Designing a nanobody against a regulator of ribonuclease activity B domain-containing protein

How can a binder cover exposed hydrophobic side chains when they lie among acidic ones that resist being buried? That is the problem on this largely helical face of the regulator of ribonuclease activity B domain-containing protein from the Bacteroidota/Chlorobiota group. All structures and binding effects here are computed rather than measured, so they may be mistaken.

The target sequence, possibly a single domain of the protein, is: MDYNKRLLRELNARVLELININGNDYESKPIRFHFYSKDENQATNLSIELYEMGGKIKPVVKFEDRWSIVAEFNNIQIEKNDIDNFTDVMVSLAEEFDCSYDGWETEM

The starting nanobody is: QVQLVESGGGLVQAGGSLRLSCAASGFAVSLRSMAWYRQAPGKEREWVAAIFARARTAKYADSVKGRFTISRDNAKNTVYLQMNSLKPEDTAVYYCYVFTEEHYWGQGTQVTVSA

A model of the two together, with the target as the first chain:
């Protein structure tokens, strides 16, 4: 496992620990993945792929010199293994479209 | 109904090769992003490879890059995992997965790599 993936795993674990402290560790909740790109076409292509993977796509918006993509998934369990596996796919997907993965969030 | 049926697993010596198949029904493999996952005894399921519908390219976990190749045959509605240079740590049940709004997994196929 490379250094960046180890950091991603550690960050995922810390967020999940916080969620568990708030007493919601067994509920399935929408998870939103965030991405950005300096290229509108690549942001659009990424958003379409995320939609076809079952994501609900918020409007792609430009802020300053980059495009923001947010995709919401309802079919992911809020557990370390599921989150780690999905974030691995999301990082790899972002690289395919020359976009940057920017993390995930969910309701607390 | 969506169904995924994996096949092609077996016992192989380290350094050997296997080709896994995932026969799909209920959707066209050309139109969906699909993945292979694996679960070794006593370990959690882990992502292995994905093939994305629009990009038409594939991505791999670091542990299998250069050794495994995911591909699809649209005429047979089947996704493959070609596994070369197999190692004992590749021993696992391998599962096919399709990215939809619902979770669809196959029943898995056992791969055992002996030293």
């Amino acid at each position: 496992m490379d250094y960046n993936k180890r950091l991603l795993r550690e960050l995922n674990a810390r967020v999940l620990e916080l969620i568990n402290i708030n007493g919601n560790d067994y509920e399935s909740k929408p998870i939103r993945f965030h991405f950005y790109s300096k290229d509108e076409n690549q942001a659009t292509n990424l958003s379409i792929e995320l939609y076809e993977m079952g994501g609900k796509i918020k409007p792609v918006v430009k802020f300053e010199d980059r495009w923001s993509i947010v995709a919401e998934f309802n079919n992911i369990q809020i557990e370390k293994n599921d989150i780690d596996n999905f974030t691995d796919v999301m990082v790899s997907l972002a690289e395919e479209f020359d976009c940057s993965y920017d993390g995930w969030e969910t309701e607390m | 109904q969506v169904q995924l049926v994996e096949s092609g697993g077996g016992l192989v010596q380290a350094g050997g090769s296997l080709r896994l198949s995932c026969a799909a029904s209920g959707f066209a493999v050309s139109l969906r992003s699909m993945a292979w996952y694996r679960q070794a005894p006593g370990k959690e399921r882990e992502w292995v490879a994905a093939i994305f519908a629009r990009a038409r390219t594939a991505k791999y976990a670091d542990s299998v890059k250069g050794r495994f190749t995911i591909s699809r045959d649209n005429a047979k509605n089947t996704v493959y995992l070609q596994m070369n240079s197999l190692k004992p740590e590749d021993t696992a049940v391998y599962y096919c997965y399709v990215f939809t709004e619902e979770h669809y997994w196959g029943q898995g196929t056992q791969v055992t790599v002996s030293a």

Residues are numbered sequentially along each chain, not by an antibody scheme. Mutations are always in the binder, and each variant is compared with the parent, the best design up to that point.

Variant 1. Q: Framework Tyr97 is not far from the center of the binding face, at the base of CDR3, yet it only grazes target Phe86. What happens with Tyr97 to Trp?
A: The variant ranks lower, and no reliable binding pose emerges. The broader, rigid indole may be hard to fit here. The starting design remains the parent.

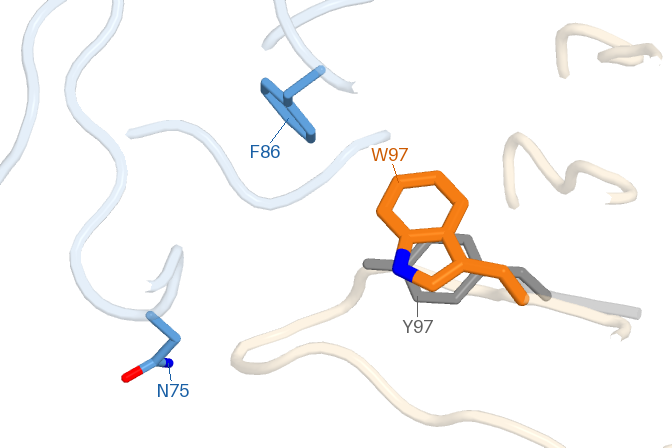
Tyr97 to Trp near target Asn75 and Phe86, with the old side chain gray, the new one orange and target residues blue. Each close-up shows one of several predicted models, with close polar atoms joined by dashes; the text goes by what most predictions agree on, which may be fewer bonds.

Variant 2. Q: Leu31 in CDR1 makes only glancing contact with target Glu52. How does Leu31 to Phe fare?
A: The ranking is essentially unchanged, and the parent stays. Phe31 finds no consistent partner on the target, which suggests that a hydrophobic side chain has little to do at this edge.

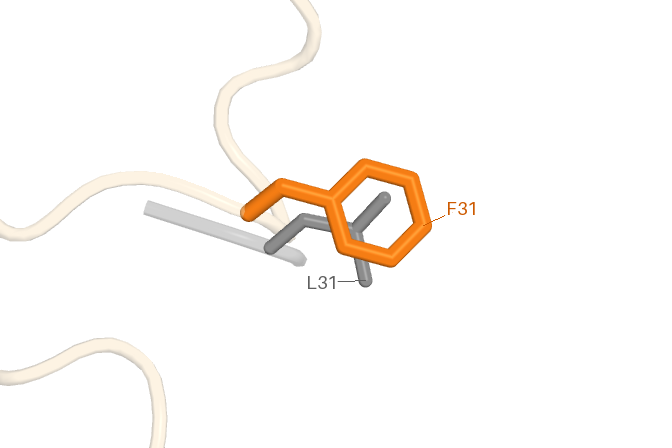
Leu31 to Phe, with no target residue close enough to be drawn.

Variant 3. Q: What follows from combining Leu31 to Ser with Tyr97 to Arg, replacing residues that brush target Glu52 and Phe86, respectively?
A: This is a predicted gain, and both mutations carry forward. Ser31 still grazes Glu52, Arg97 lightly touches target Asn75, Asp82 and Phe86, and binder Thr57 stops packing on target Glu96. A flexible cation may suit the acidic surroundings, and serine may suit an exposed edge, but their contributions cannot be separated.

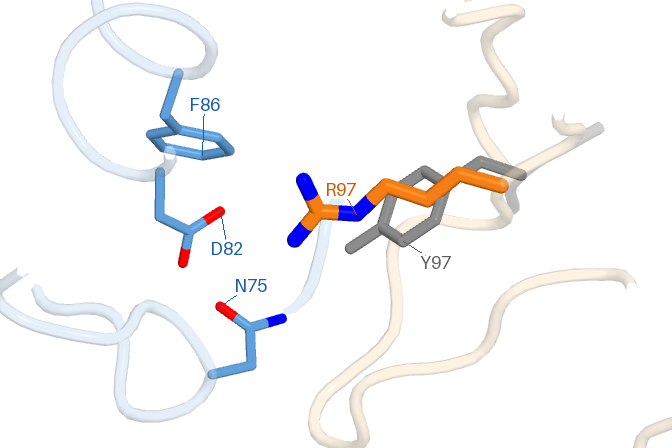
Tyr97 to Arg beside target Asn75, Asp82 and Phe86.

Variant 4. Q: Ala55 in CDR2 packs against target Glu96 and Phe97, and its backbone hydrogen-bonds to target Glu49. What is the effect of Ala55 to Gly?
A: The modelled interaction gets stronger, making this the new parent. Gly55 gives up the hydrogen bond and only skims Glu96 and Phe97. However, binder Trp47 and Phe52 now pack on target Ser92, and Phe52 also reaches Glu96. Removing the methyl group probably lets these aromatic residues settle against the helix.

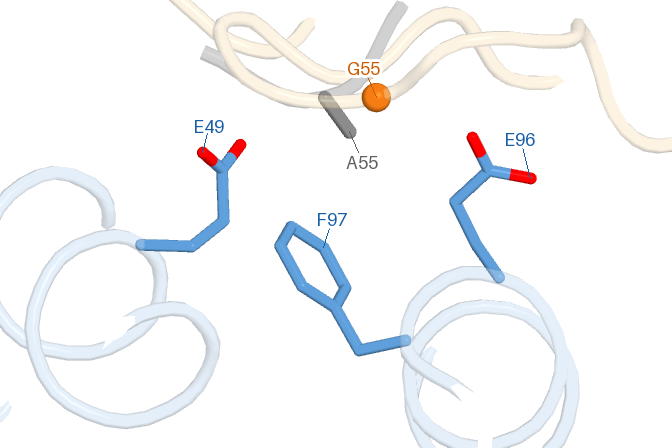
Ala55 to Gly with target Glu49, Glu96 and Phe97.

Variant 5. Q: Arg32 in CDR1 hydrogen-bonds to the backbone of target Glu52, while the backbone of Ala53 in CDR2 bonds to target Glu49. How does Arg32 to His with Ala53 to Gly compare?
A: It ranks far lower and is dropped. Gly53 keeps its backbone bond, but His32 has no lasting target contact. Histidine's shorter reach and usual lack of charge may be responsible, though a looser CDR2 could also contribute.

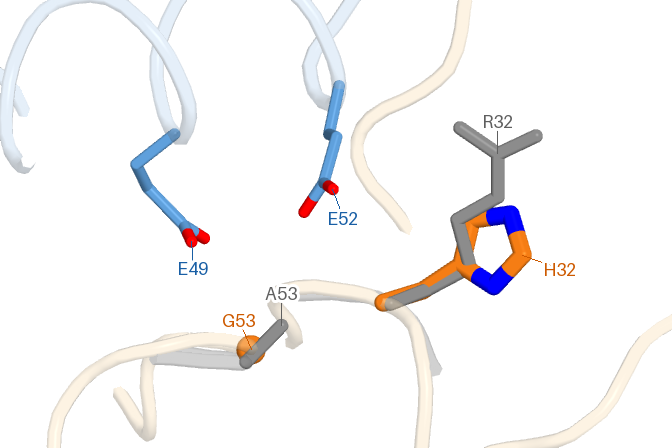
Ala53 to Gly and Arg32 to His, with target Glu49 and Glu52.

Variant 6. Q: In CDR3, the backbone of Thr100 hydrogen-bonds to target Asn75, which Glu102 just brushes. What comes of Thr100 to Asn with Glu102 to Gly?
A: A large predicted loss leaves the parent in place. Asn100 packs on target Phe86 instead of bonding to Asn75, which Gly102 still grazes. Farther away, binder Arg32 loses its bond to target Glu52, Ser33 its packing on target Met53, and Phe52 its packing on target Ser92. The pair seems to shift how the whole binder sits.

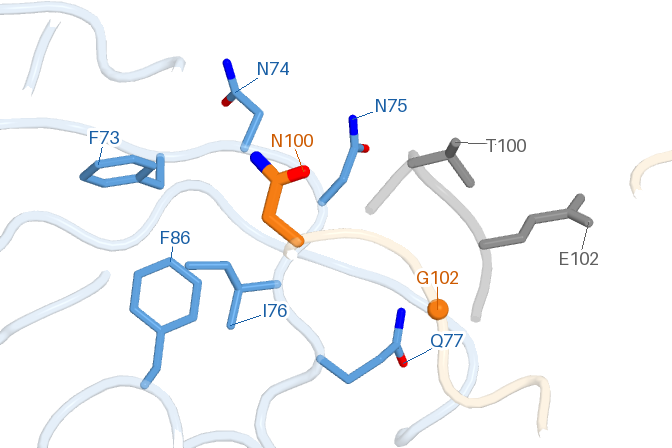
Thr100 to Asn and Glu102 to Gly, with the old binder laid onto the new pose near target Phe73, Asn74, Asn75, Ile76, Gln77 and Phe86.

Variant 7. Q: What does Arg32 to Tyr do on its own, given the arginine's hydrogen bond to the backbone of target Glu52?
A: It is expected to reduce affinity and is not kept. Tyr32 makes only marginal contact with Glu52. Tyrosine can donate a hydrogen bond, but its rigid ring apparently cannot place the donor where arginine does.

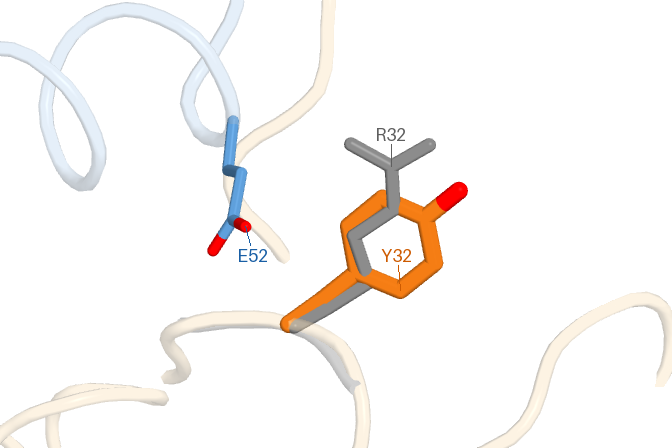
Arg32 to Tyr beside target Glu52.

Variant 8. Q: How does Arg32 to Ser fare, with a small polar residue replacing the one that bonds to target Glu52?
A: The modelled interaction gets weaker, so Arg32 stays. Ser32 makes no persistent contact with the target. Taken with histidine and tyrosine, this suggests that the position calls for a long, flexible donor, probably helped by positive charge.

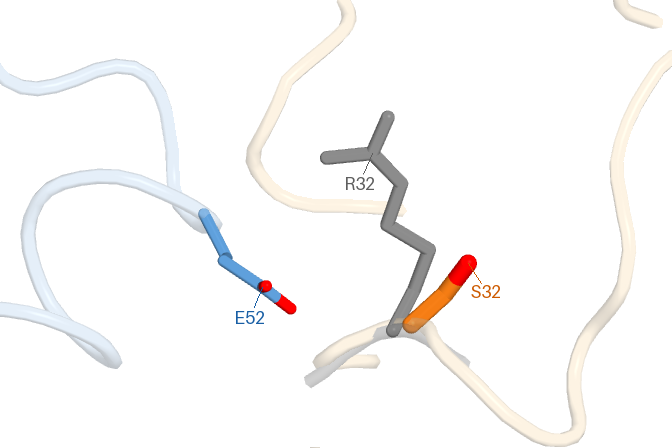
Arg32 to Ser beside target Glu52.

Variant 9. Q: Arg54 in CDR2 forms a salt bridge with target Glu52, packs on target Ile48 and Phe97, and bonds through its backbone to target Glu49. The backbone of Glu101 in CDR3 bonds to target Asn75. What about Arg54 to His with Glu101 to Leu?
A: The variant ranks much lower and is discarded, with no dependable pose to inspect. Histidine is unlikely to match arginine's combination of a long packing stem and a charged tip, but Leu101 may share the responsibility.

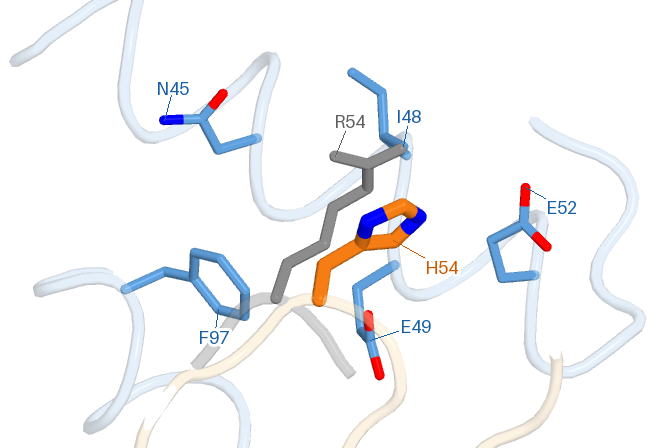
Arg54 to His among target Asn45, Ile48, Glu49, Glu52 and Phe97.

Variant 10. Q: Lys59 in CDR2 lies against target Ser92 and Glu96 and forms a salt bridge with the latter. What does Lys59 to Ser bring?
A: The result is a predicted loss, and the parent is retained. Ser59 hardly reaches either residue. Losing both the charge pair and the packing is the likely cause.

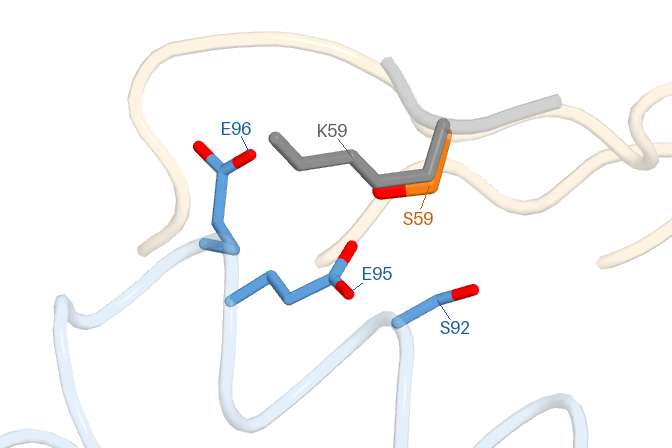
Lys59 to Ser near target Ser92, Glu95 and Glu96.

Variant 11. Q: How does Lys59 to Asn fare, placing an amide where lysine meets target Ser92 and Glu96?
A: This variant ranks lower and is set aside. Asn59 hydrogen-bonds to both residues, and binder Arg97 gains packing on target Phe86. Even so, neutral hydrogen bonds appear not to make up for lysine's charge and long chain.

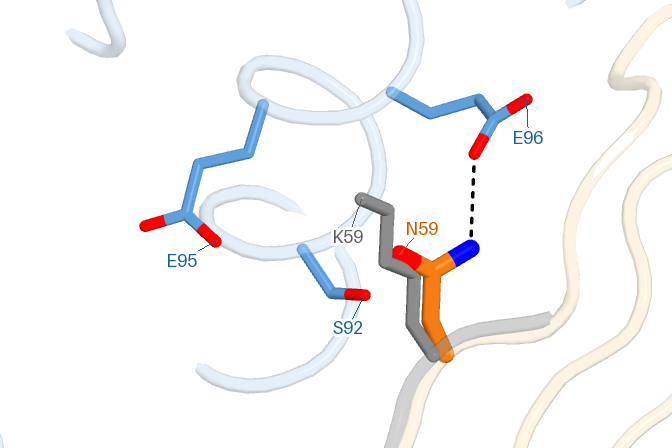
Lys59 to Asn near target Ser92, Glu95 and Glu96.

Variant 12. Q: Gly55 only skims target Glu96 and Phe97. What is the outcome of Gly55 to Ser?
A: It is expected to reduce affinity sharply, so glycine stays. Ser55 packs on both residues and regains the backbone bond to target Glu49, while binder Thr57 packs on Glu96 again. But binder Trp47 and Phe52 lose their packing on target Ser92, and Ser33 loses target Met53. As with alanine, a side chain here seems to make local contacts at the expense of the wider fit.

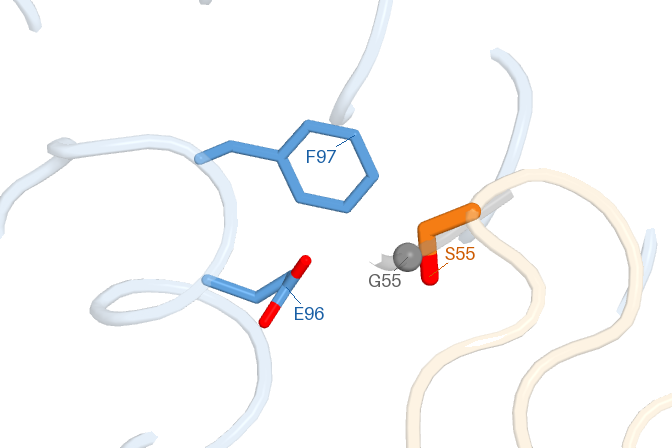
Gly55 to Ser beside target Glu96 and Phe97.

Variant 13. Q: Phe99 in CDR3 packs on target Met53, Phe86 and Val89, while Arg54 pairs with target Glu52 and rests on Ile48 and Phe97. What results from Arg54 to Ser with Phe99 to Ile?
A: The modelled interaction gets much weaker, the placement becomes uncertain, and neither mutation is kept. Serine cannot form the salt bridge, and isoleucine offers less surface than a phenyl ring. Either change could account for the loss.

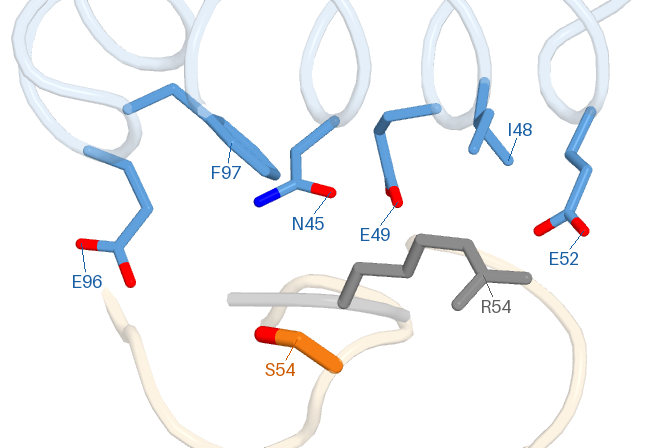
Arg54 to Ser, laid onto the earlier design's pose, with target Asn45, Ile48, Glu49, Glu52, Glu96 and Phe97.

Variant 14. Q: Consider Arg54 to Trp with Phe99 to Gln, at the same salt bridge to target Glu52 and the same patch around target Phe86. How does this pair rank?
A: It ranks far below the parent, which stands, and yields no trustworthy pose. Tryptophan supplies bulk without charge, while glutamine would bring a polar group to a hydrophobic surface. Both are plausible costs, but neither is isolated.

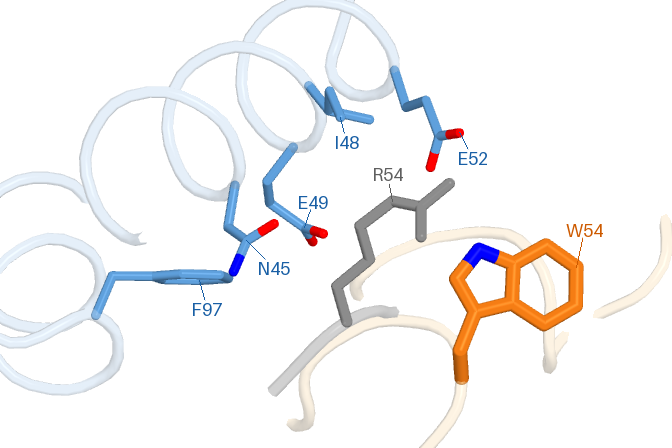
Arg54 to Trp, laid onto the earlier design's pose, with target Asn45, Ile48, Glu49, Glu52 and Phe97.

Variant 15. Q: Ser33 in CDR1 hydrogen-bonds to target Glu49 and packs on Met53, and Gly55 grazes target Glu96 and Phe97. What happens with Ser33 to Tyr and Gly55 to Asp?
A: The predicted loss is large and the pair is dropped. No convincing pose is found. Tyrosine may crowd a snug spot, and aspartate adds both a side chain and a negative charge near the target's glutamates.

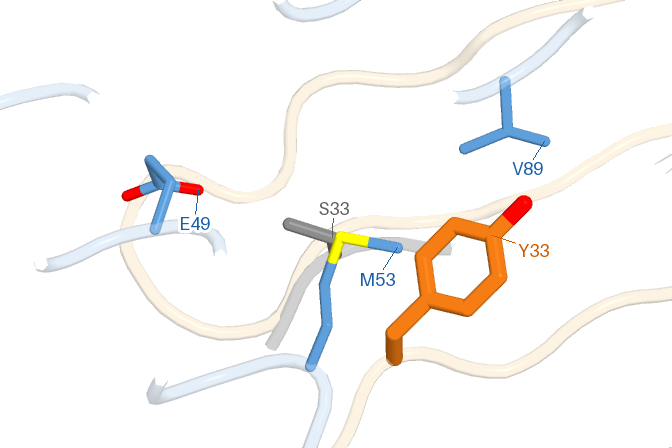
Ser33 to Tyr with target Glu49, Met53 and Val89.

Variant 16. Q: In CDR2, Phe52 covers target Val89, Ser92, Leu93 and Glu96, and Thr57 bonds to Glu96 through both backbone and side chain. How does Phe52 to Val with Thr57 to Arg fare?
A: The variant ranks far lower, without a credible pose, and the parent is unchanged. Valine probably leaves much of that helix face uncovered. Arginine complements glutamate in charge but may not reproduce threonine's close hydrogen bonding, so either could be at fault.

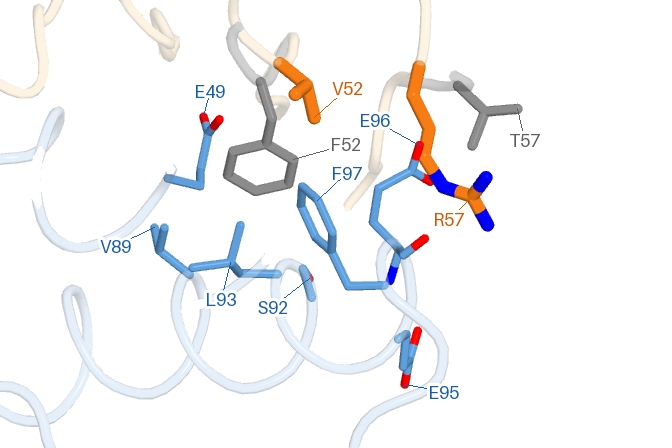
Phe52 to Val and Thr57 to Arg, laid onto the earlier design's pose, with target Glu49, Val89, Ser92, Leu93, Glu95, Glu96 and Phe97.

Variant 17. Q: Ala58 in CDR2 has no regular contact with the target. What is the effect of Ala58 to Gly?
A: The mutation is expected to enhance affinity and is kept. Gly58 makes no regular contact either, so contacts do not explain the gain. Added backbone freedom might help the neighboring Thr57 and Lys59 sit against target Glu96.

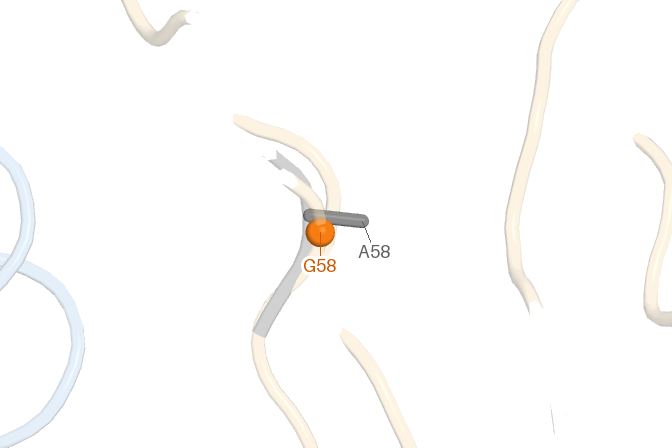
Ala58 to Gly, with no target residue close enough to be drawn.

The best design overall is variant 17, which carries Leu31 to Ser, Ala55 to Gly, Ala58 to Gly and Tyr97 to Arg. It ranks far higher than the start, and its interface is predicted with confidence.

Its sequence is: QVQLVESGGGLVQAGGSLRLSCAASGFAVSSRSMAWYRQAPGKEREWVAAIFARGRTGKYADSVKGRFTISRDNAKNTVYLQMNSLKPEDTAVYYCRVFTEEHYWGQGTQVTVSA

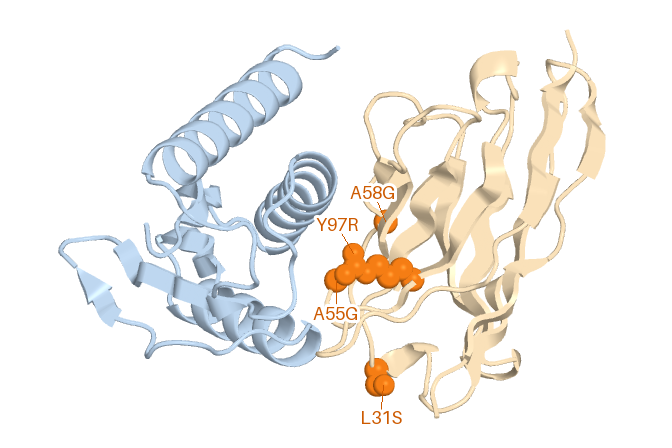
The whole final complex, with the target pale blue, the binder pale orange and the side chains that differ from the start as orange spheres.

The predictions favor a binder with aromatic residues at the center and long, positive side chains at the acidic rim. Binder Trp47, Phe52 and Phe99 together cover target Met53, Phe86, Val89, Ser92 and Leu93. Around them, binder Arg54 forms salt bridges with target Glu49 and Glu52, Arg32 bonds to the Glu52 backbone, and Lys59 pairs with target Glu96. Single mutations support Arg32 and Lys59 directly, whereas Phe52, Arg54 and Phe99 are changed only alongside other residues, and Trp47 is untested.

The modelled interface also uses small polar residues, with binder Ser33 at target Glu49 and Thr57 at target Glu96. CDR3 hydrogen-bonds to target Asn75, and the framework meets target Asn81 and Asn85. Glycine is favored at binder positions 55 and 58, and Ser31 and Arg97 are favored as a pair. The changes predicted to be worth avoiding are neutral replacements for the rim's positive residues, a side chain at position 55, tryptophan at position 97 and, less certainly, smaller or polar substitutes for the central phenylalanines.